# Minibinder changes against AcpK

The target is the bacterial polyketide biosynthesis acyl-carrier-protein AcpK.

Target sequence: MTVDDIRSLIEQAVRQVVPGIGERRIDASDSLEALGADSMDRADIVMDVLAGMQLRVPLVETFGPRDIGELATRLHALSGQSAQRRG

Starting binder sequence: SEVEEIVEEAIELIREAGSQEESEKIGALGLELVKKAGASPEEVEEVKEILRKALREAKAVREAQ

A model of the two together, with the target as the first chain:
Amino acid sequence: MTVDDIRSLIEQAVRQVVPGIGERRIDASDSLEALGADSMDRADIVMDVLAGMQLRVPLVETFGPRDIGELATRLHALSGQSAQRRG
Amino acid sequence: SEVEEIVEEAIELIREAGSQEESEKIGALGLELVKKAGASPEEVEEVKEILRKALREAKAVREAQ
């Protein structure tokens, strides 16, 4: 699963979780906060994305990224780390 | 119920948190546990509103001090 695939999952989750998002364009440089997501929406979004990736990591490992692009990169890295540890 | 117990504990920990960042992490972990416990989509939305209220109240208390 590529970073672009993960970004698509993030955008899909944002549209499902954030009310009023509609057909607004979502860019990689957007923060979830700027798109109208609060901390509970962020948790919901990230858990939806993790489920779509079939990635089982603690939610706390996903904190830190400031925009959608950084989040996709973080989740991609976590998926690689999980596979390497289980070799 | 398991959902109610998770939410009650999360609220207590949010009230005790020393910073907004800490309280937001507690809220996120509470929601994670609620979903893992099998809460329905409707229960999840109710829990989100309950935790939002707790987070807002904890922020207001810290800012008043």
């Amino acid at each position: 699963m590529t970073v672009d695939d993960i970004r698509s999952l993030i955008e899909q989750a944002v549209r499902q979780v954030v009310p009023g998002i509609g057909e607004r364009r979502i860019d990689a440089s957007d923060s979830l906060e700027a798109l109208g997501a609060d901390s509970m929406d962020r948790a919901d979004i990230v858990m939806d994305v993790l489920a779509g990736m079939q990635l089982r990591v603690p939610l706390v490992e996903t904190f830190g990224p400031r925009d959608i692009g950084e989040l996709a990169t973080r989740l991609h890295a976590l998926s690689g780390q999980s596979a390497q540890r289980r070799g | 119920s398991e959902v109610e117990e998770i939410v009650e504990e999360a609220i207590e920990l949010i009230r005790e948190a020393g910073s907004q960042e800490e309280s937001e992490k507690i809220g996120a972990l509470g929601l994670e546990l609620v979903k893992k416990a099998g809460a329905s989509p409707e229960e999840v939305e109710e829990v989100k509103e309950i935790l939002r209220k707790a987070l807002r109240e904890a922020k207001a208390v810290r800012e008043a001090q």

All structures, and all judgments of whether a change helps, harms or preserves binding, are computed rather than measured.

## Arg52→Glu

Arg52, in the binder's third helix, forms salt bridges with the target's Asp38 and Asp41 and rests against its Met40. Glutamate here is predicted to destabilize the complex strongly. The mutant has no reliable binding pose, probably because a negative charge now faces the aspartates that arginine attracted.

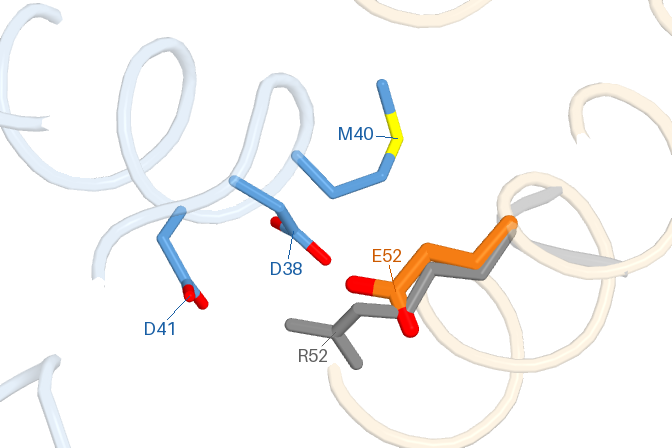
Arg52→Glu overlaid on the parent pose, with the old side chain gray, the new one orange and target Asp38, Met40 and Asp41 blue. Throughout, dashed lines are the polar contacts of just the one model drawn; some don't hold up in repeat predictions, and the text doesn't count them.

## Lys48→Glu

One turn earlier, binder Lys48 pairs with the target's Asp41 and Asp44 and lies against its Met40. Reversing this charge is also predicted to destabilize the complex greatly. No dependable pose emerges, and repulsion from the same acidic patch is the likely cause.

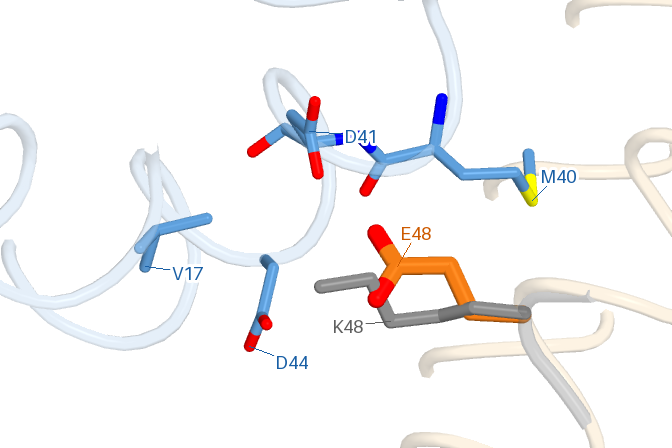
Lys48→Glu overlaid on the parent pose, near target Met40, Asp41 and Asp44.

## Leu31→Val and Lys48→Trp

Leu31, in the binder's second helix, touches target Met47, while Lys48 meets the acidic patch. Together the changes are predicted to destabilize the complex severely, leaving its arrangement uncertain. Tryptophan cannot form salt bridges and valine has less reach than leucine, so either could contribute.

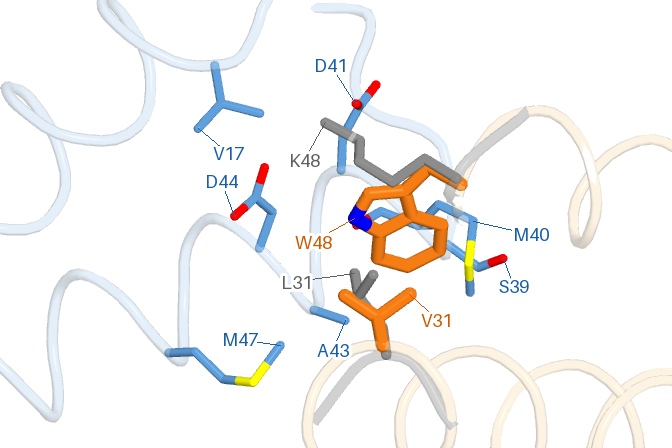
Leu31→Val and Lys48→Trp overlaid on the parent pose, near target Met40, Asp41, Asp44 and Met47.

## Val61→Ala

Val61, late in the binder's third helix, has no lasting contact with the target. Alanine is predicted to leave the complex about as stable. It too stays clear of the target, and the parent sequence is kept.

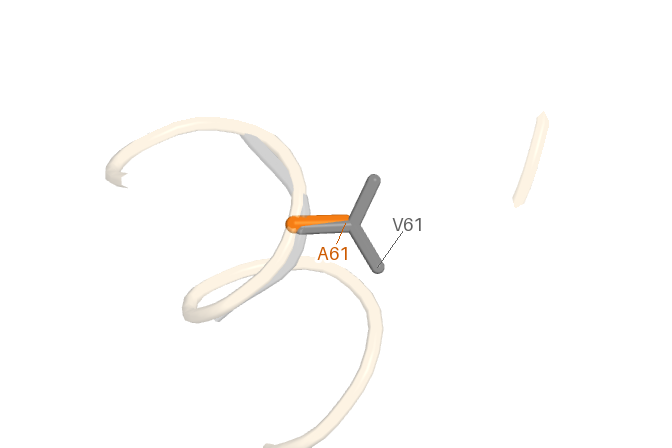
Val61→Ala, with no target residue close enough to draw.

## Lys48→Pro and Leu51→Met

Binder Lys48 and Leu51 both lean on target Met40, and the lysine also pairs with Asp41 and Asp44 there. The prediction is a large destabilization, with no well-defined pose. Proline removes the charge and may distort the helix; methionine's own effect cannot be separated.

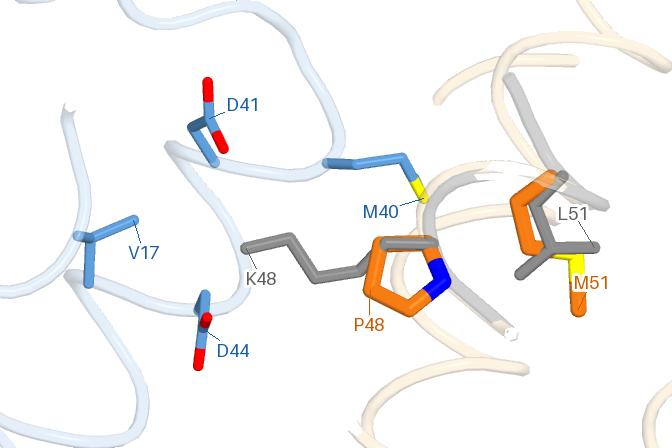
Lys48→Pro and Leu51→Met overlaid on the parent pose, near target Met40, Asp41 and Asp44.

## Glu32→Asp and Leu33→Glu

In the binder's second helix, Glu32 lies against target Met47 and Leu59, while Leu33 makes no persistent target contact. The pair is predicted to stabilize the complex, and this mutant becomes the parent sequence.

Asp32 keeps the same partners, Glu33 stays off the target, and binder Glu24 gains a salt bridge with target Arg42. A small shift in docking may be involved, but neither change can be credited alone.

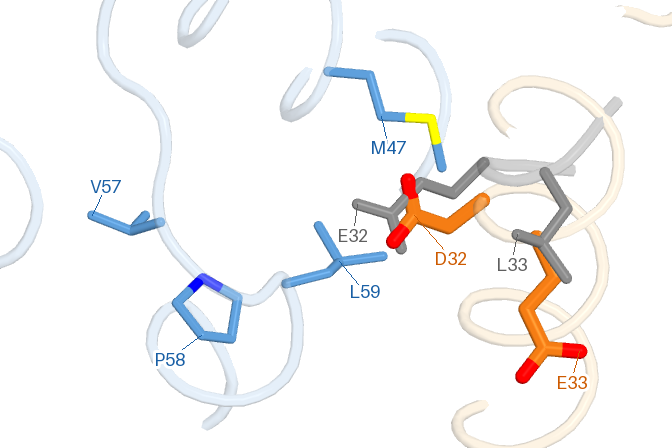
Glu32→Asp and Leu33→Glu near target Met47 and Leu59.

## Asp32→Leu and Arg52→His

Binder Asp32 touches target Met47 and Leu59, and Arg52 bridges the target's Asp38 and Asp41. This mutant is predicted to destabilize the complex sharply and cannot be placed reliably. Histidine, shorter and mostly uncharged, is unlikely to maintain arginine's bridges, though leucine may share the blame.

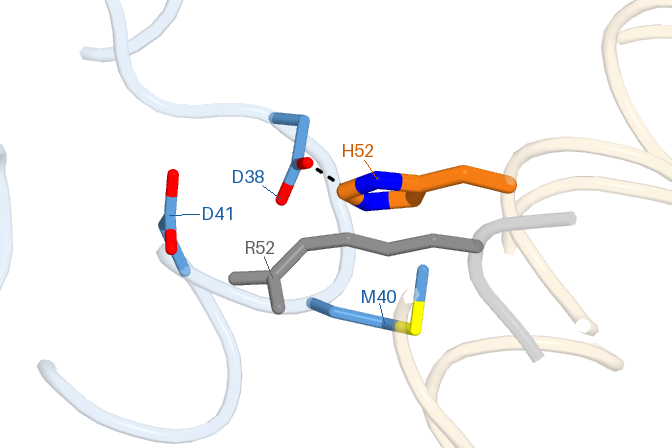
Arg52→His near target Asp38, Met40 and Asp41.

## Leu29→Phe and Lys48→Pro

In the current parent sequence, Leu29 of the second helix contacts target Leu59, and Lys48 pairs with target Asp44. A strong destabilization is predicted, again without a trustworthy pose. Proline's lack of charge and poor fit in a helix could explain this, leaving phenylalanine's effect unknown.

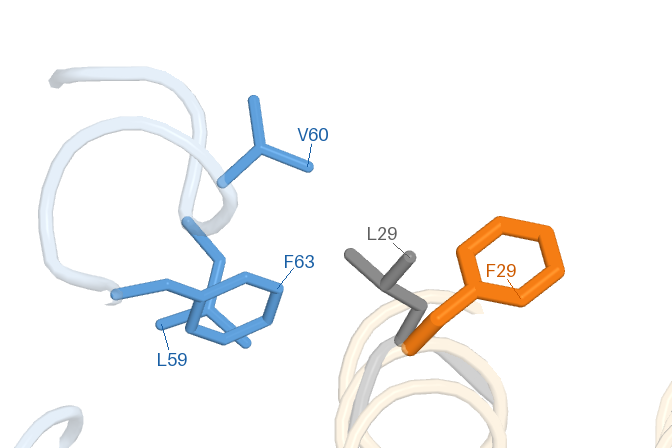
Leu29→Phe overlaid on the parent pose, near target Leu59, Val60 and Phe63.

## Leu31→Phe and Arg52→His

Binder Leu31 rests on target Met47, while Arg52 engages target Asp38, Asp41 and Met40. Replacing both is predicted to destabilize the complex greatly, and the binder finds no settled position. Both His52 mutants fare this way, which points toward the lost arginine, although neither isolates it.

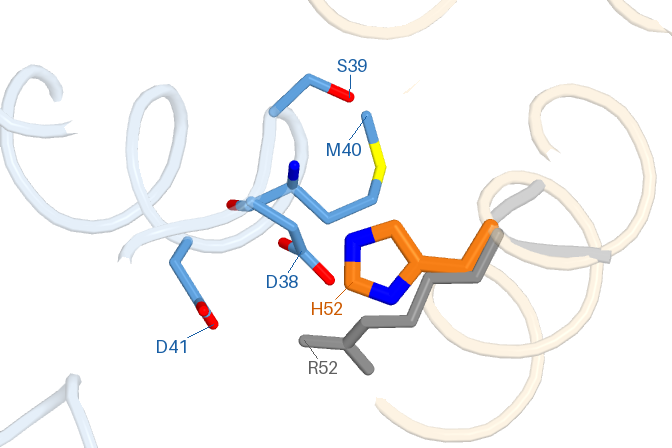
Arg52→His overlaid on the parent pose, near target Asp38, Met40 and Asp41.

## Asp32→Trp

Binder Asp32 sits beside the target's hydrophobic Met47 and Leu59. Tryptophan is predicted to destabilize the complex. It touches the same residues, and binder Leu31 now reaches target Asp44. The contacts do not explain the loss, though the ring may be too bulky for this spot.

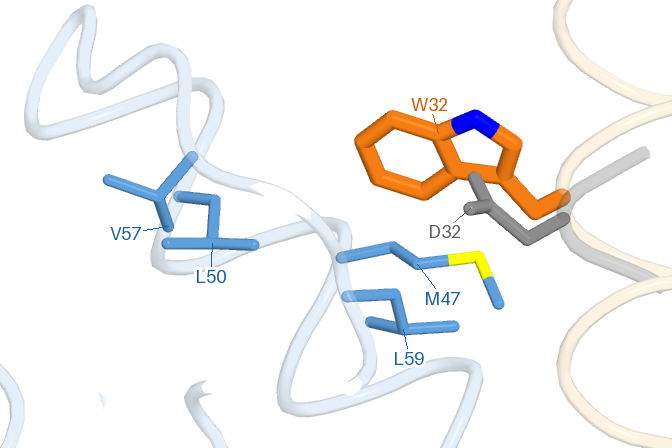
Asp32→Trp near target Met47, Leu50, Val57 and Leu59.

## Glu24→Thr

Glu24, early in the binder's second helix, touches target Ser39 and pairs with target Arg42. With threonine, predicted stability is essentially unchanged, and the parent sequence stays. Thr24 only grazes Ser39 and makes no salt bridge, suggesting that the link to Arg42 is dispensable.

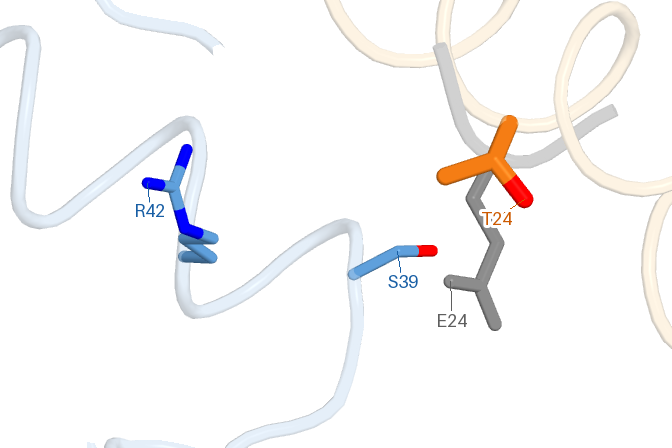
Glu24→Thr near target Ser39 and Arg42.

## Glu24→Pro and Lys48→Gln

Binder Glu24 meets target Ser39 and Arg42, and Lys48 pairs with target Asp44. These changes are predicted to destabilize the complex severely, with no convincing pose. Since threonine was tolerated at 24, losing glutamate is an unlikely cause. The missing charge at 48, backbone strain from proline, or both are more plausible.

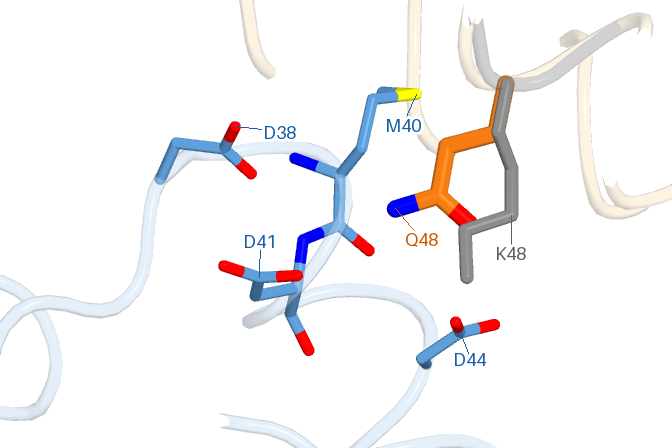
Lys48→Gln overlaid on the parent pose, near target Asp38, Met40, Asp41 and Asp44.

## Leu51→Phe

Leu51, in the binder's third helix, lies against target Met40. Phenylalanine is predicted to stabilize the complex, and it joins Asp32 and Glu33 in the parent sequence. The partner is still Met40. The broader ring probably covers it better, and methionine sulfur often interacts favorably with aromatic rings.

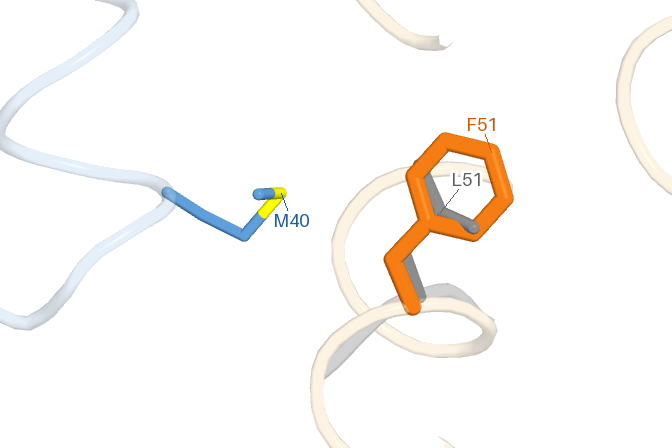
Leu51→Phe beside target Met40.

## Asp32→Glu

This change restores the starting residue where binder Asp32 touches target Met47 and Leu59. It is predicted to have little effect on stability and is not carried forward.

Glu32 keeps both contacts and hydrogen-bonds to the backbone of target Leu59, while binder Glu24 loses its bridge to target Arg42. These may offset each other. The result also cautions against crediting the earlier gain to Asp32 alone.

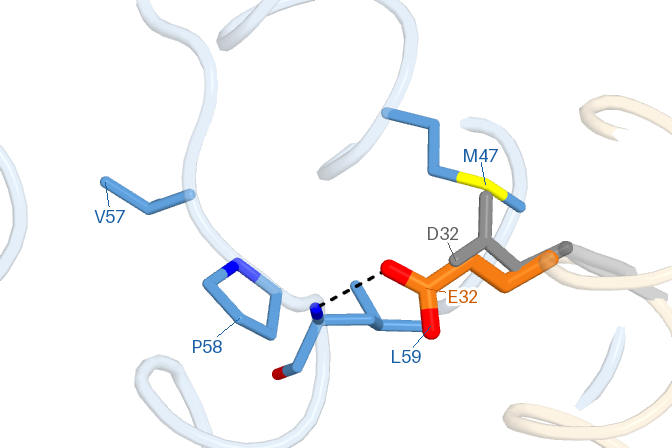
Asp32→Glu near target Met47 and Leu59.

## Ala28→Met and Lys35→Arg

In the binder's second helix, Ala28 touches target Phe63, while Lys35 pairs with target Asp44 and lies along its Met47. The complex is predicted to be about equally stable, so the parent sequence is retained.

Met28 reaches target Ser39, Arg42 and Ala43 as well as Phe63, and Arg35 keeps lysine's contacts. Binder Glu45 is no longer close to the like-charged target Asp44, but binder Lys48 stops packing against that aspartate. The extra contact area brings no net benefit, perhaps because gains and losses cancel.

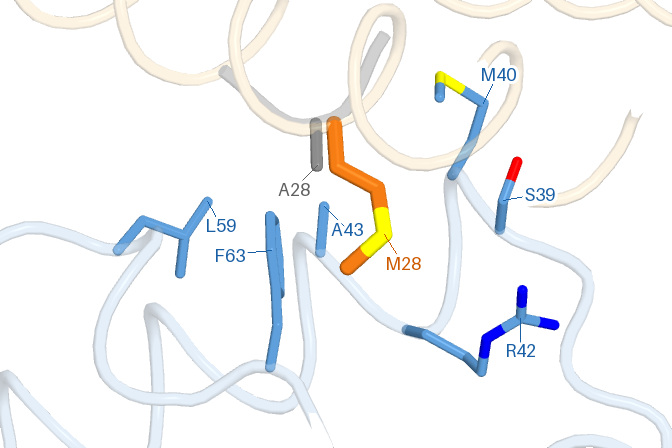
Ala28→Met near target Ser39, Arg42, Ala43 and Phe63.

## Glu24→Asp and Lys25→Leu

Binder Glu24 contacts target Ser39 and Arg42, and Lys25 rests on target Phe63. The combination is predicted to destabilize the complex.

Asp24 hydrogen-bonds to Ser39 but misses Arg42. Leu25 touches target Val60 and Phe63, while binder Leu29 loses contact with Phe63. Because Thr24 gave up the salt bridge harmlessly, disturbed packing around Phe63 may matter more, though the changes are not separated.

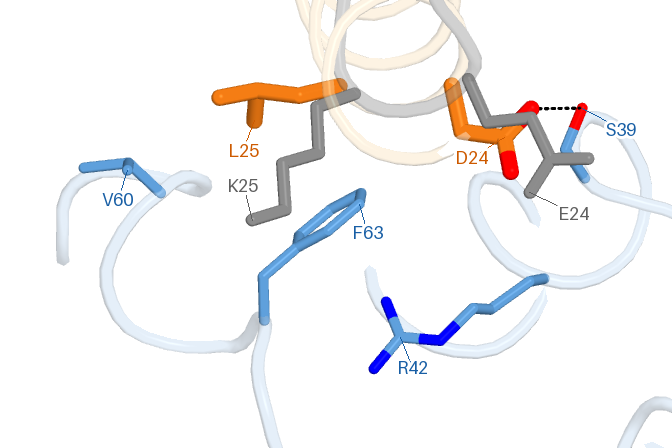
Glu24→Asp and Lys25→Leu near target Ser39, Arg42, Val60 and Phe63.

## Glu24→His and Leu29→Tyr

Binder Glu24 meets target Ser39 and Arg42, while Leu29 now lies against target Leu59 and Phe63. For this mutant, a large destabilization is predicted.

His24 hydrogen-bonds to Ser39 without bridging to Arg42. Tyr29 keeps only Leu59, which binder Asp32 no longer touches. Elsewhere, binder Leu31 reaches target Asp44, and binder Lys35 and Lys48 gain bridges to target Asp48 and Asp41, respectively. The binder seems to shift, and the new bridges apparently cannot make up for poorer hydrophobic packing.

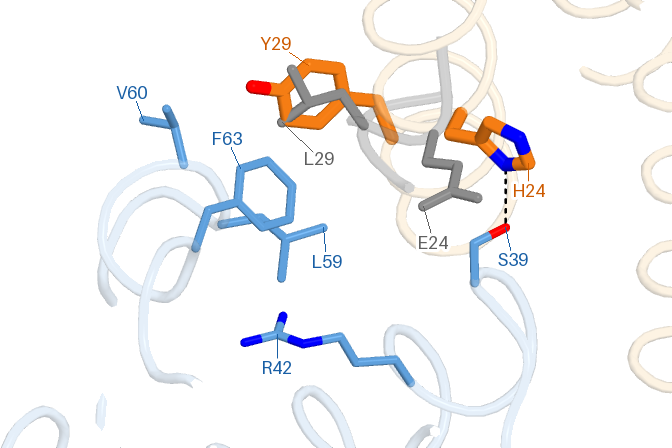
Glu24→His and Leu29→Tyr near target Ser39, Arg42, Leu59, Val60 and Phe63.

## Asp32→Asn

Binder Asp32 contacts target Met47 and Leu59. Its neutral counterpart, asparagine, is predicted to preserve the complex's stability, and the parent sequence stands. Asn32 touches the same residues, so negative charge seems unnecessary here.

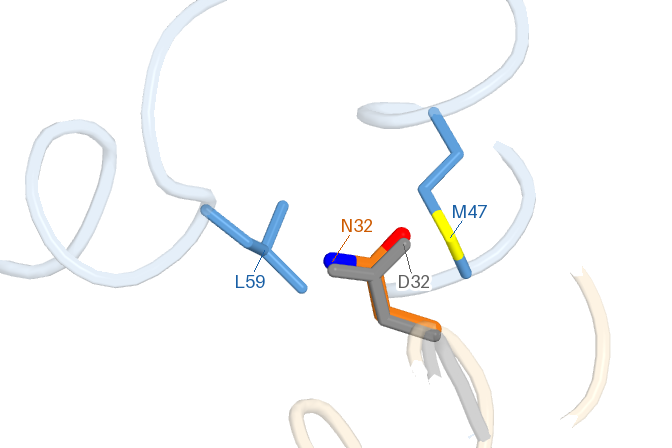
Asp32→Asn near target Met47 and Leu59.

## Asp32→Leu and Lys48→Arg

Binder Asp32 lies by target Met47 and Leu59, while Lys48 packs against target Met40 and Asp44 and pairs with the latter. The two changes are predicted to destabilize the complex strongly.

Leu32 keeps its partners, and Arg48 retains Met40 and the salt bridge but no longer packs against Asp44. Binder Glu24 loses target Arg42, and binder Glu45 moves away from target Asp44. These modest differences do not explain so large a loss, and either change could be responsible.

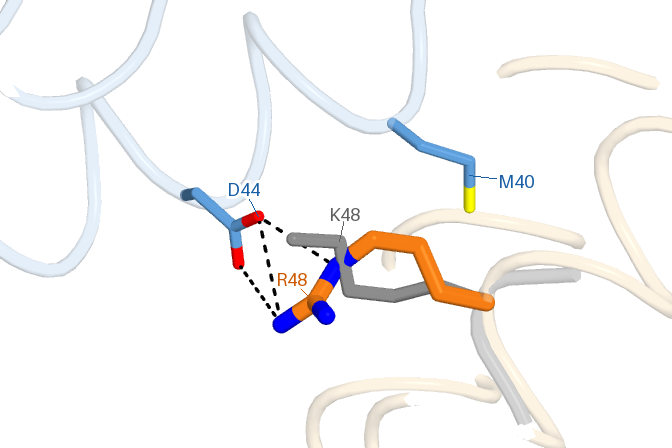
Lys48→Arg near target Met40 and Asp44.

## The resulting design

The best design carries Glu32→Asp, Leu33→Glu and Leu51→Phe. It is predicted to form a much more stable complex than the starting binder, with a confidently modelled interface.

Final binder sequence: SEVEEIVEEAIELIREAGSQEESEKIGALGLDEVKKAGASPEEVEEVKEIFRKALREAKAVREAQ

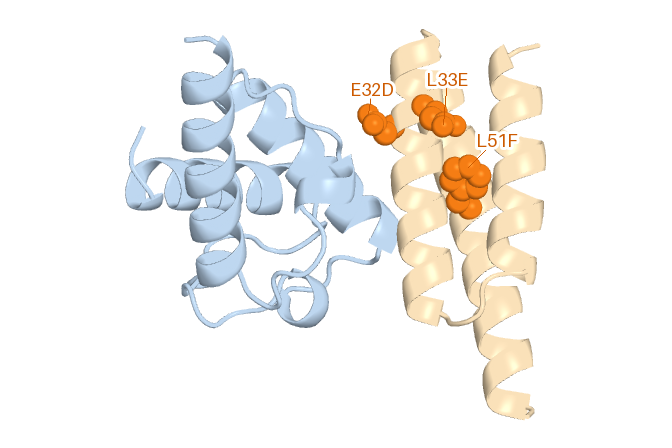
The final complex, with the target pale blue, the binder pale orange and the changed side chains as orange spheres.

## What the predictions favor against AcpK

Above all, the predictions favor positive side chains facing the target's Asp38, Asp41 and Asp44. Keep binder Lys48 and Arg52: charge reversal at either is very costly on its own, and every other replacement, even Arg48, appears only in double mutants that fare badly. Binder position 35 also pairs with Asp44, using lysine or, alongside Met28, arginine.

Hydrophobic contacts complete the interface. Phenylalanine at binder position 51 is favored over leucine against target Met40. Binder Leu31 covers target Met47, Leu29 meets target Leu59 and Phe63, and Lys25 and Ala28 also touch Phe63. No mutant that enlarges Ala28, Leu29 or Leu31 improves predicted binding, though each carries a second change.

Binder position 32 accepts the polar aspartate, glutamate or asparagine despite its hydrophobic neighbors. Tryptophan is disfavored there, and leucine is suspect. Glu33 belongs to a favorable pair of changes but has no clear interface role, while Thr24 and Ala61 are tolerated. Avoid proline in the binding helices, and do not assume that added contacts mean stronger predicted binding.